Q: What is the target, and where does the binder sit on it?

A: It is an acyl-CoA dehydrogenase C-terminal domain-containing protein from Mycobacteriales, possibly just one domain of it. The site is a mostly helical surface mixing hydrophobic and charged side chains, and the binder is a 66-residue, three-helix minibinder.

Q: Here is the target sequence: VKKFIDTEAGNGRLKAERALLATALEDVQTMAATLTGYLMGAQEQPSELYKVGLGSVRFLMSVGDLLIGWQLLRQSEIAIKALDEGAAGKDKAFYEGKVAIASFFAKNVLPELTATRGIVANLDNDIMELDEAAF

And here is the starting binder: SREARLWKEVKEESSPEERREFRRLVRFYRILIRIAEARARSSGSKRDKRDVAIAQGKLRFLSQYQ

Structure prediction before any mutation:
């Protein structure tokens, strides 16, 4: 992922989208570190283990979206090359659609990971402590 | 067909190192899904089952690249 981010793929036309991918990568790495910290803290305070459970689905979804965004932008890189080489007709429409969807995903889906990072960072056990059956 | 051809071109433009990294991350993602599946079976929760289904859809998309 980092190597792709550091390139000038798409003749620089994906610069904004690559920056959004880089932010999403940092968000996923931060979430992983946060959840690891909760897991490590569970040795001293076992209730911290519930924070891992509370955040794990958000992490799952975020990893999935990061990987999808990465591959869509790689598709977009190839689509831009094909369009620059004169793709026409239905092929042109297909490639333009790929560029548009990758940009949409990077601009509308990937930024949600920053909000998810904040949720994971601020997990607490109040609701879990009210339900002893959850222990 | 156009979709499959595009995925093939993405794979051909990928370095061996990038392909290995992607395969490792998809394997990791599968492990996360297995954990989520176990939680959904234990809880019986409709929301947990929905979350698993969404994540499985994302995995199906990613599997086209492999």
């Amino acid at each position: 992922v980092k190597k792709f981010i550091d390139t000038e793929a798409g003749n620089g036309r994906l610069k904004a989208e690559r920056a959004l991918l880089a932010t999403a990568l940092e968000d996923v790495q931060t979430m992983a570190a946060t959840l690891t910290g909760y897991l490590m803290g569970a040795q001293e305070q076992p209730s911290e283990l519930y924070k891992v459970g509370l955040g794990s689905v958000r992490f799952l979804m975020s990893v999935g979206d990061l990987l999808i965004g990465w591959q869509l932008l790689r598709q977009s890189e190839i689509a831009i090359k094909a369009l620059d080489e004169g793709a026409a007709g239905k092929d042109k429409a297909f490639y333009e659609g790929k560029v548009a969807i990758a940009s949409f995903f990077a601009k509308n889906v990937l930024p949600e990971l920053t909000a998810t990072r904040g949720i994971v960072a601020n997990l607490d056990n109040d609701i879990m402590e009210l339900d002893e059956a959850a222990f | 067909s156009r979709e499959a051809r595009l995925w093939k071109e993405v794979k051909e433009e990928s370095s061996p190192e990038e392909r290995r990294e992607f395969r490792r991350l998809v394997r990791f993602y599968r492990i996360l899904i297995r954990i989520a599946e176990a939680r959904a079976r234990s809880s019986g929760s409709k929301r947990d089952k929905r979350d698993v289904a969404i994540a499985q859809g994302k995995l199906r998309f990613l599997s086209q690249y492999q």

How are variants judged?

A: Every structure, and every verdict on whether binding rises, falls or holds, is computed rather than measured. Each variant is compared with its parent, the best design so far.

Q: Binder W7, in helix 1, lies against target Q71 and Q75, and D51, in helix 3, against target V57 and M61. Judge the W7Y/D51H variant: does predicted binding drop?

A: No, it holds about steady, and the parent stays. Y7 only grazes Q75, while H51 keeps both neighbors. Binder E18 loses its salt bridge to target R74, so that pairing may be dispensable.

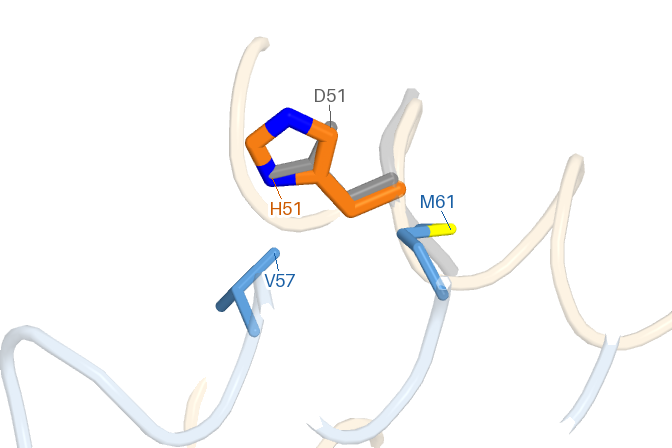
D51H beside target V57 and M61, with the old side chain gray, the new one orange and target residues blue. In every panel, a dashed line is a polar contact in that particular model; the text goes by what most predictions agree on, which may be fewer bonds.

Q: Binder R2 touches target K90 and F94 and pairs with D91. Y29, in helix 2, covers target L60, V63 and G64. Does R2M/Y29Q leave modelled binding unchanged?

A: No, predicted binding goes down. M2 touches D91, F94 and Y95 but cannot form a salt bridge. Q29 hydrogen-bonds to the L60 backbone and packs only against V63. Losing either the charge pair or the ring could explain it.

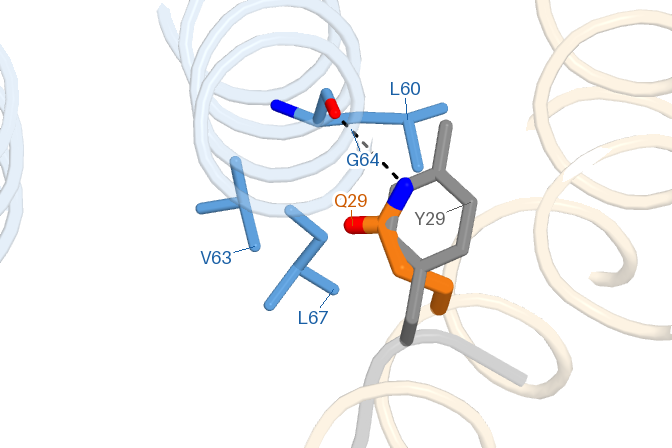
Y29Q with target L60, V63, G64 and L67.

Q: Binder Y65, ending helix 3, touches target Q71 and hydrogen-bonds to R74. Relative to the parent, is Y65F with Y29W, over the L60 patch, expected to be tighter or looser?

A: Looser, in the prediction. F65 loses the hydrogen bond. W29 keeps tyrosine's neighbors and bonds to the L60 backbone, but binder K58 loses contact with target M61 and G64. The larger ring may crowd that area.

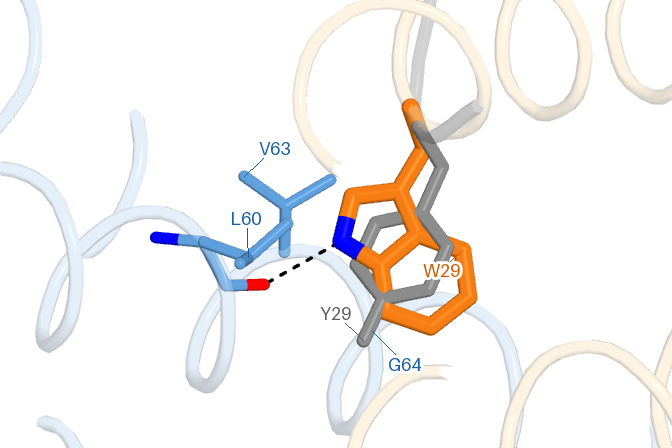
Y29W with target L60, V63 and G64.

Q: Binder E18 pairs with target R74, Y29 covers the L60 patch, and A36 just reaches L60, all from helix 2. Is my colleague right that E18Y/Y29L/A36W has poorer predicted binding?

A: Yes, far poorer by prediction. No reliable pose emerges, so the new contacts are unknown. A lost charge, a lost ring and added bulk are all possible causes.

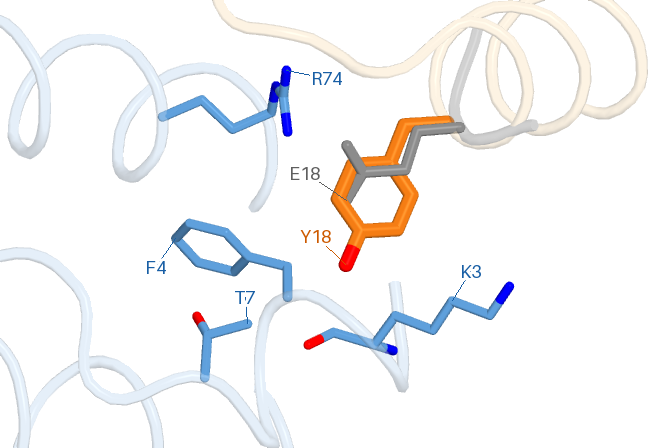
E18Y with target K3, F4, T7 and R74.

Q: R2E/E18P/Y29H replaces the binder's salt-bridge partners for target D91 and R74, and the tyrosine over G64. Is it predicted to bind more weakly or more strongly?

A: Much more weakly, according to the prediction, and the binder's placement is uncertain. Charge reversal, a proline in a helix and a more polar ring might each contribute.

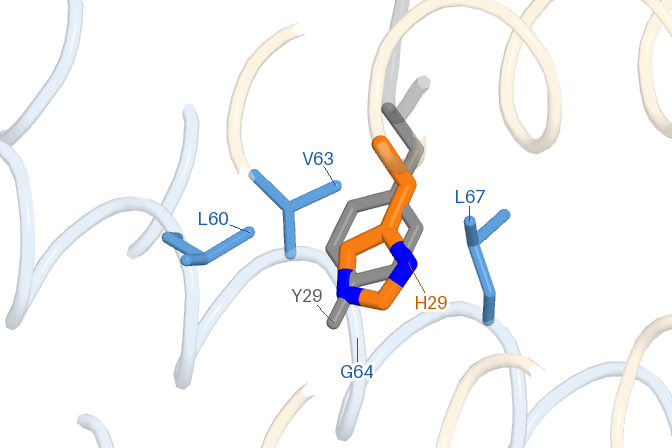
Y29H with target L60, V63, G64 and L67.

Q: Binder E18 pairs with target R74, I33 brushes L60, and L62, in helix 3, rests on target L67 and I68. Would I regret ordering E18N/I33T/L62K?

A: Probably; predicted binding gets much worse, with no trustworthy pose. Lysine would bring a charge to two hydrophobic side chains, a plausible cost that cannot be separated from the other mutations.

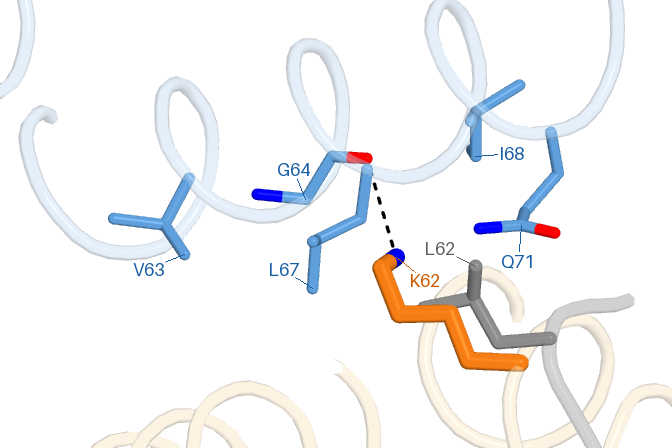
L62K with target V63, G64, L67, I68 and Q71.

Q: Binder R2 pairs with target D91, and A55, within helix 3, touches target L60. Judge R2E/A55P: does computed binding drop?

A: Yes, it is predicted to drop. E2 still touches F94 but puts a negative charge near D91. P55 keeps its L60 contact, though proline may strain the helix.

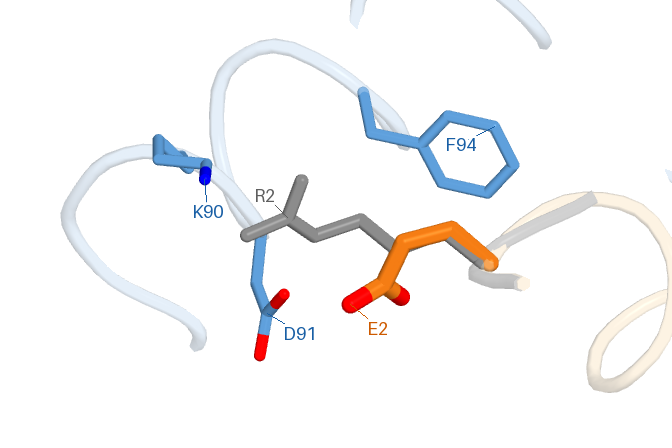
R2E with target K90, D91 and F94.

Q: Binder F22, in helix 2, sits against target W70 and Q71, and Y65 hydrogen-bonds to target R74. Does F22Y/Y65F leave modelled binding unchanged?

A: Yes, essentially, in the prediction, so the parent stays. Y22 keeps both neighbors and F65 keeps Q71, while R74 loses its bonds to binder positions 18 and 65. Y65F seems tolerable, which points toward W29 as the problem in Y29W/Y65F.

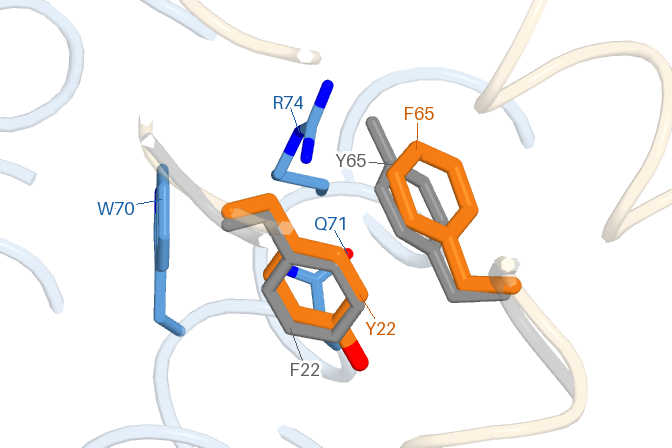
F22Y and Y65F with target W70, Q71 and R74.

Q: Binder E13, ending helix 1, touches target I78 and pairs with K81, while Y29 covers target L60, V63 and G64. Is E13A/Y29F predicted to be tighter or looser than the parent?

A: Tighter, as modelled, and it becomes the parent. A13 gives up the salt bridge and hardly reaches I78. F29 keeps all three neighbors, and binder F28 gains V63. A ring without a hydroxyl may suit this nonpolar patch better, though neither mutation is isolated.

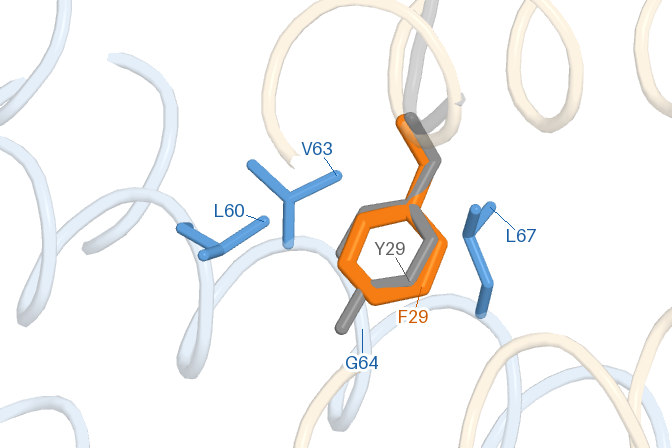
Y29F with target L60, V63, G64 and L67.

Q: Binder L6, in helix 1, nestles among target Q75, I78, F94 and K98, and F29 covers the L60 patch. My colleague thinks L6Y/F29H has poorer predicted binding. Is that true?

A: Yes, predicted binding is far weaker. Y6 adds A79, Y95 and a hydrogen bond to the Q75 backbone, and H29 keeps the same neighbors. More contact need not mean better fit: tyrosine may be too large, or histidine too polar.

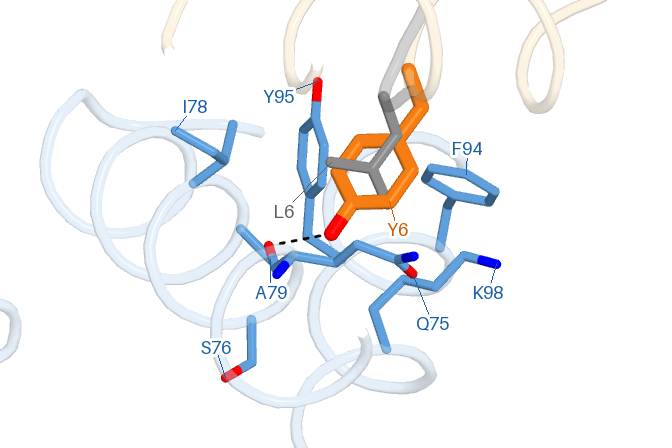
L6Y with target Q75, S76, I78, A79, F94, Y95 and K98.

Q: Binder E3 forms a salt bridge with target K98, and A13 skims target I78. Would E3Y/A13Y be expected to be weaker or stronger?

A: Much weaker, the prediction says. Y3 trades the salt bridge for contact with F94, while Y13 touches I78 and hydrogen-bonds to E77. The lost charge pair or the bulk at 13 may outweigh those additions.

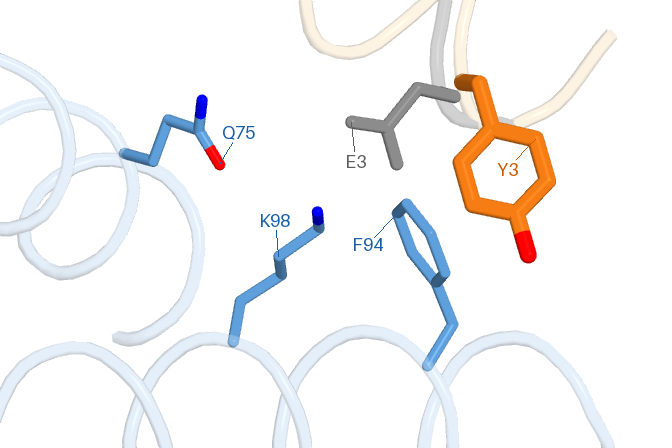
E3Y with target Q75, F94 and K98.

Q: Binder L25 touches target L67, I33 brushes L60, and L62 meets L67 and I68. Is L25A/I33V/L62I something I'd regret ordering?

A: Probably; modelled binding gets worse. All three keep their neighbors, so the contacts explain little. Smaller or differently branched side chains may fill the space around L67 less well.

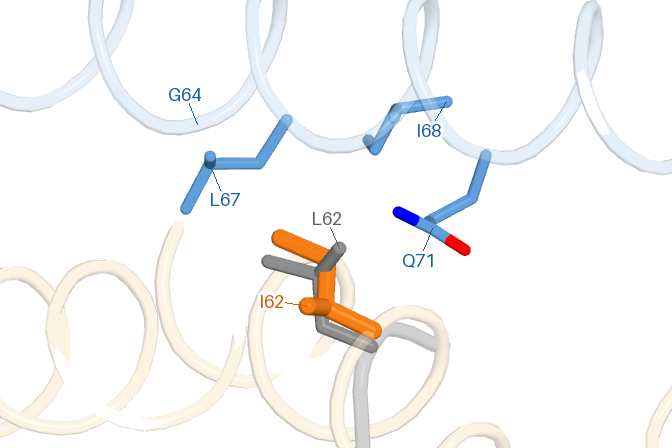
L62I with target G64, L67, I68 and Q71.

Q: Binder D51 lies against target V57 and M61. In this parent, Y65 touches target Q71 and Q75, hydrogen-bonding to the latter. Judge D51N/Y65F: does computed binding drop?

A: No, predicted binding climbs, and both mutations carry forward. N51 keeps its neighbors, and F65 keeps only Q71. Shedding a charge beside hydrophobic residues may help, but D51H and Y65F each appeared earlier in variants with no gain, so the credit is uncertain.

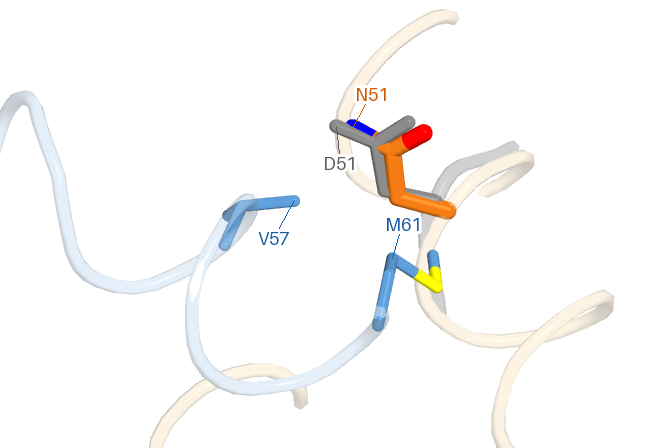
D51N with target V57 and M61.

Q: Binder R24 and I31, in helix 2, make no lasting contact with the target. Does R24E/I31F leave predicted binding unchanged?

A: No, computed binding goes down. Neither new residue engages the target, though binder E18 loses its salt bridge to R74. Earlier variants tolerated that loss, so the cause is unclear, perhaps the binder's own packing or charge.

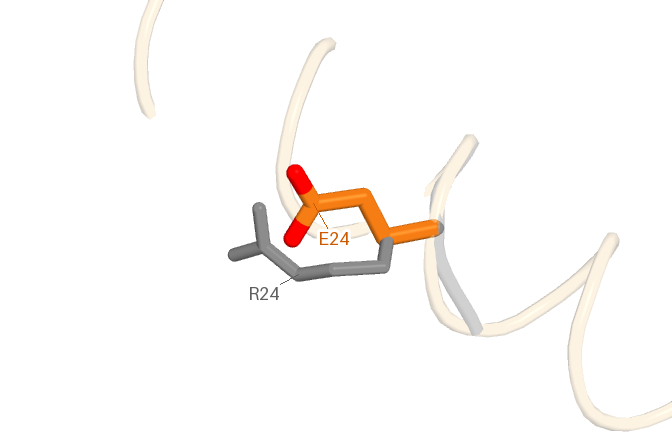
R24E, with no target residue close enough to draw.

Q: Here binder A13 makes a backbone hydrogen bond with target R74, L32 rests on F59 and L60, and K58 touches M61 and I68 while pairing with D65. Is A13E/L32M/K58R modelled as tighter or looser?

A: Far looser, by prediction. E13 touches I78 without regaining the K81 salt bridge, and binder F28 loses V63. M32 and R58 keep their partners, and R58 adds a bond to the M61 backbone. These modest shifts do not explain so large a fall.

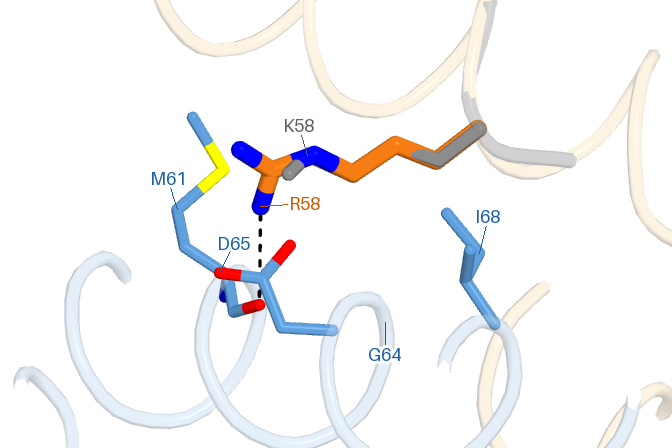
K58R with target M61, G64, D65 and I68.

Q: Binder F22 lies against target W70 and Q71, A36 just reaches L60, and F65 touches Q71. Is my colleague right that F22L/A36Q/F65V has poorer predicted binding?

A: No, it is predicted to bind more strongly and becomes the parent. L22 and V65 keep their neighbors, and Q36 packs against L60. Binder R2, E18 and K58 gain contacts with target K90, R74 and G64, respectively. Smaller side chains around Q71 may let the helices settle better, though Q36 could also contribute.

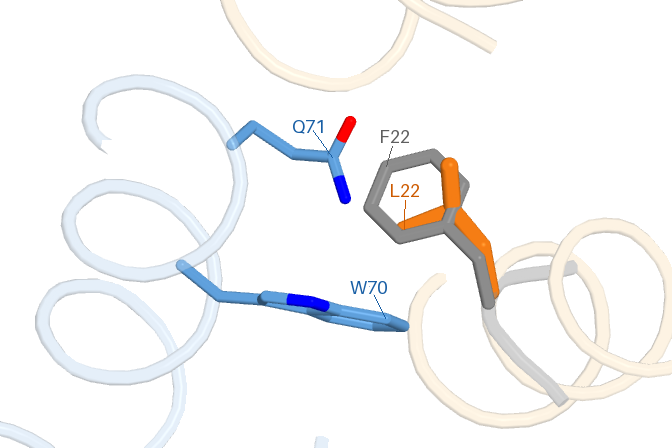
F22L with target W70 and Q71.

Q: Binder A13 skims target R74 and I78, L32 rests on F59 and L60, and F61, in helix 3, covers I68 and L72. Would A13Y/L32A/F61L be expected to be weaker or stronger?

A: Far weaker, as modelled. Y13 presses against R74 and I78, but A32 loses F59 and scarcely reaches L60, and L61 loses L72. Thinner hydrophobic cover is a likely cause, although both variants carrying Y13 fare badly.

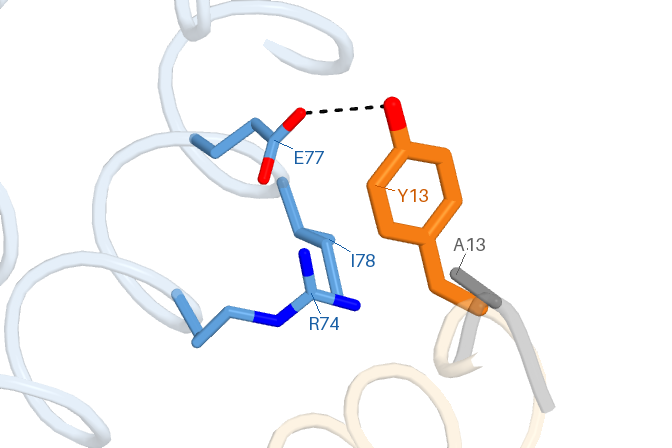
A13Y with target R74, E77 and I78.

Q: Binder K8 and R34 have no steady target partners, and V65 touches target Q71. Would I regret ordering K8E/R34A/V65F?

A: Probably; predicted binding gets much worse. E8 and A34 remain unengaged. F65 adds Q75, but binder W7 loses Q71, V10 loses I78, and R2 loses its bond to the K90 backbone. The ring may displace helix 1, and removing two positive charges may also matter.

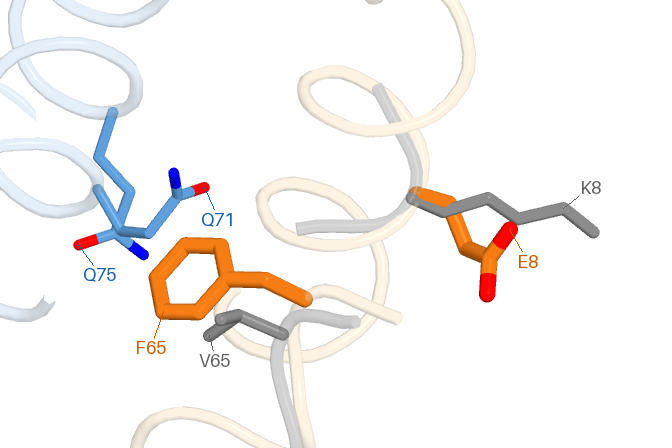
V65F and K8E with target Q71 and Q75.

Q: Binder I31 has no steady target contact, and V65 meets target Q71. Judge I31F/V65F: does computed binding drop?

A: Yes, it drops in the prediction. F31 stays off the target, while F65 again reaches Q75 and the same W7 and R2 contacts disappear. That repetition suggests valine fits this parent better, but I31F also appears in an earlier variant predicted to be weaker.

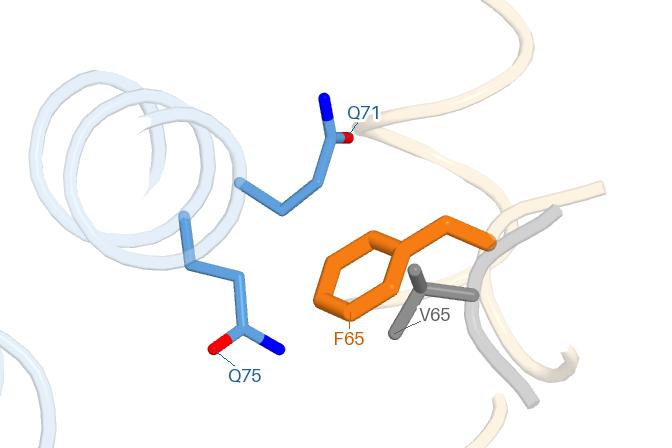
V65F with target Q71 and Q75.

Q: Which design is best overall?

A: The F22L/A36Q/F65V variant, which differs from the start by E13A, F22L, Y29F, A36Q, D51N and Y65V. Its predicted binding is far better than the start's, and its interface is modelled with confidence.

Its sequence is: SREARLWKEVKEASSPEERRELRRLVRFFRILIRIQEARARSSGSKRDKRNVAIAQGKLRFLSQVQ

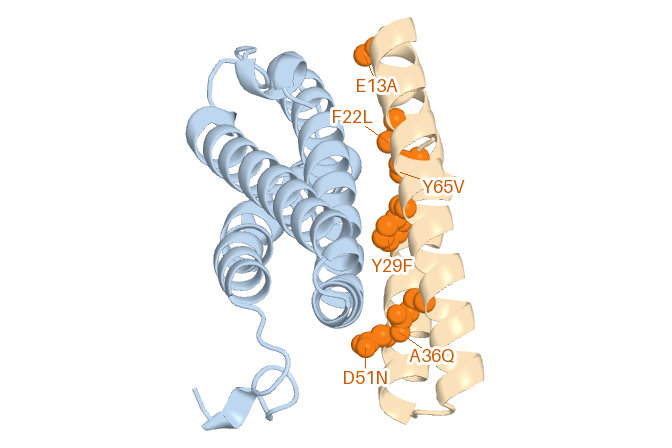
The final complex, with the target pale blue, the binder pale orange and side chains that differ from the start as orange spheres.

Q: What does this target want from a binder?

A: The predictions favor hydrophobic cover along the target helix from F59 to L72. Binder F28, F29 and L32 cover F59, L60, V63 and G64, while L25, F61 and L62 cover L67, I68 and L72. Binder L6 and V10 meet the surface around target I78.

Around these, the best design pairs binder R2 with target D91, E3 with K98 and K58 with D65. The pairing of E18 with target R74 looks less essential. The favored combinations have alanine at binder position 13, neutral amides at 36 and 51, and aliphatic side chains at 22 and 65, beside target Q71.

The predictions disfavor variants with polar residues or tryptophan at binder position 29, tyrosine at 6 or 13, smaller hydrophobics at 25, 32 or 61, lysine at 62, an acid facing target D91, or proline within a helix. Even positions away from the target are not free to change. Since every variant combines mutations, these preferences are inferences about single positions.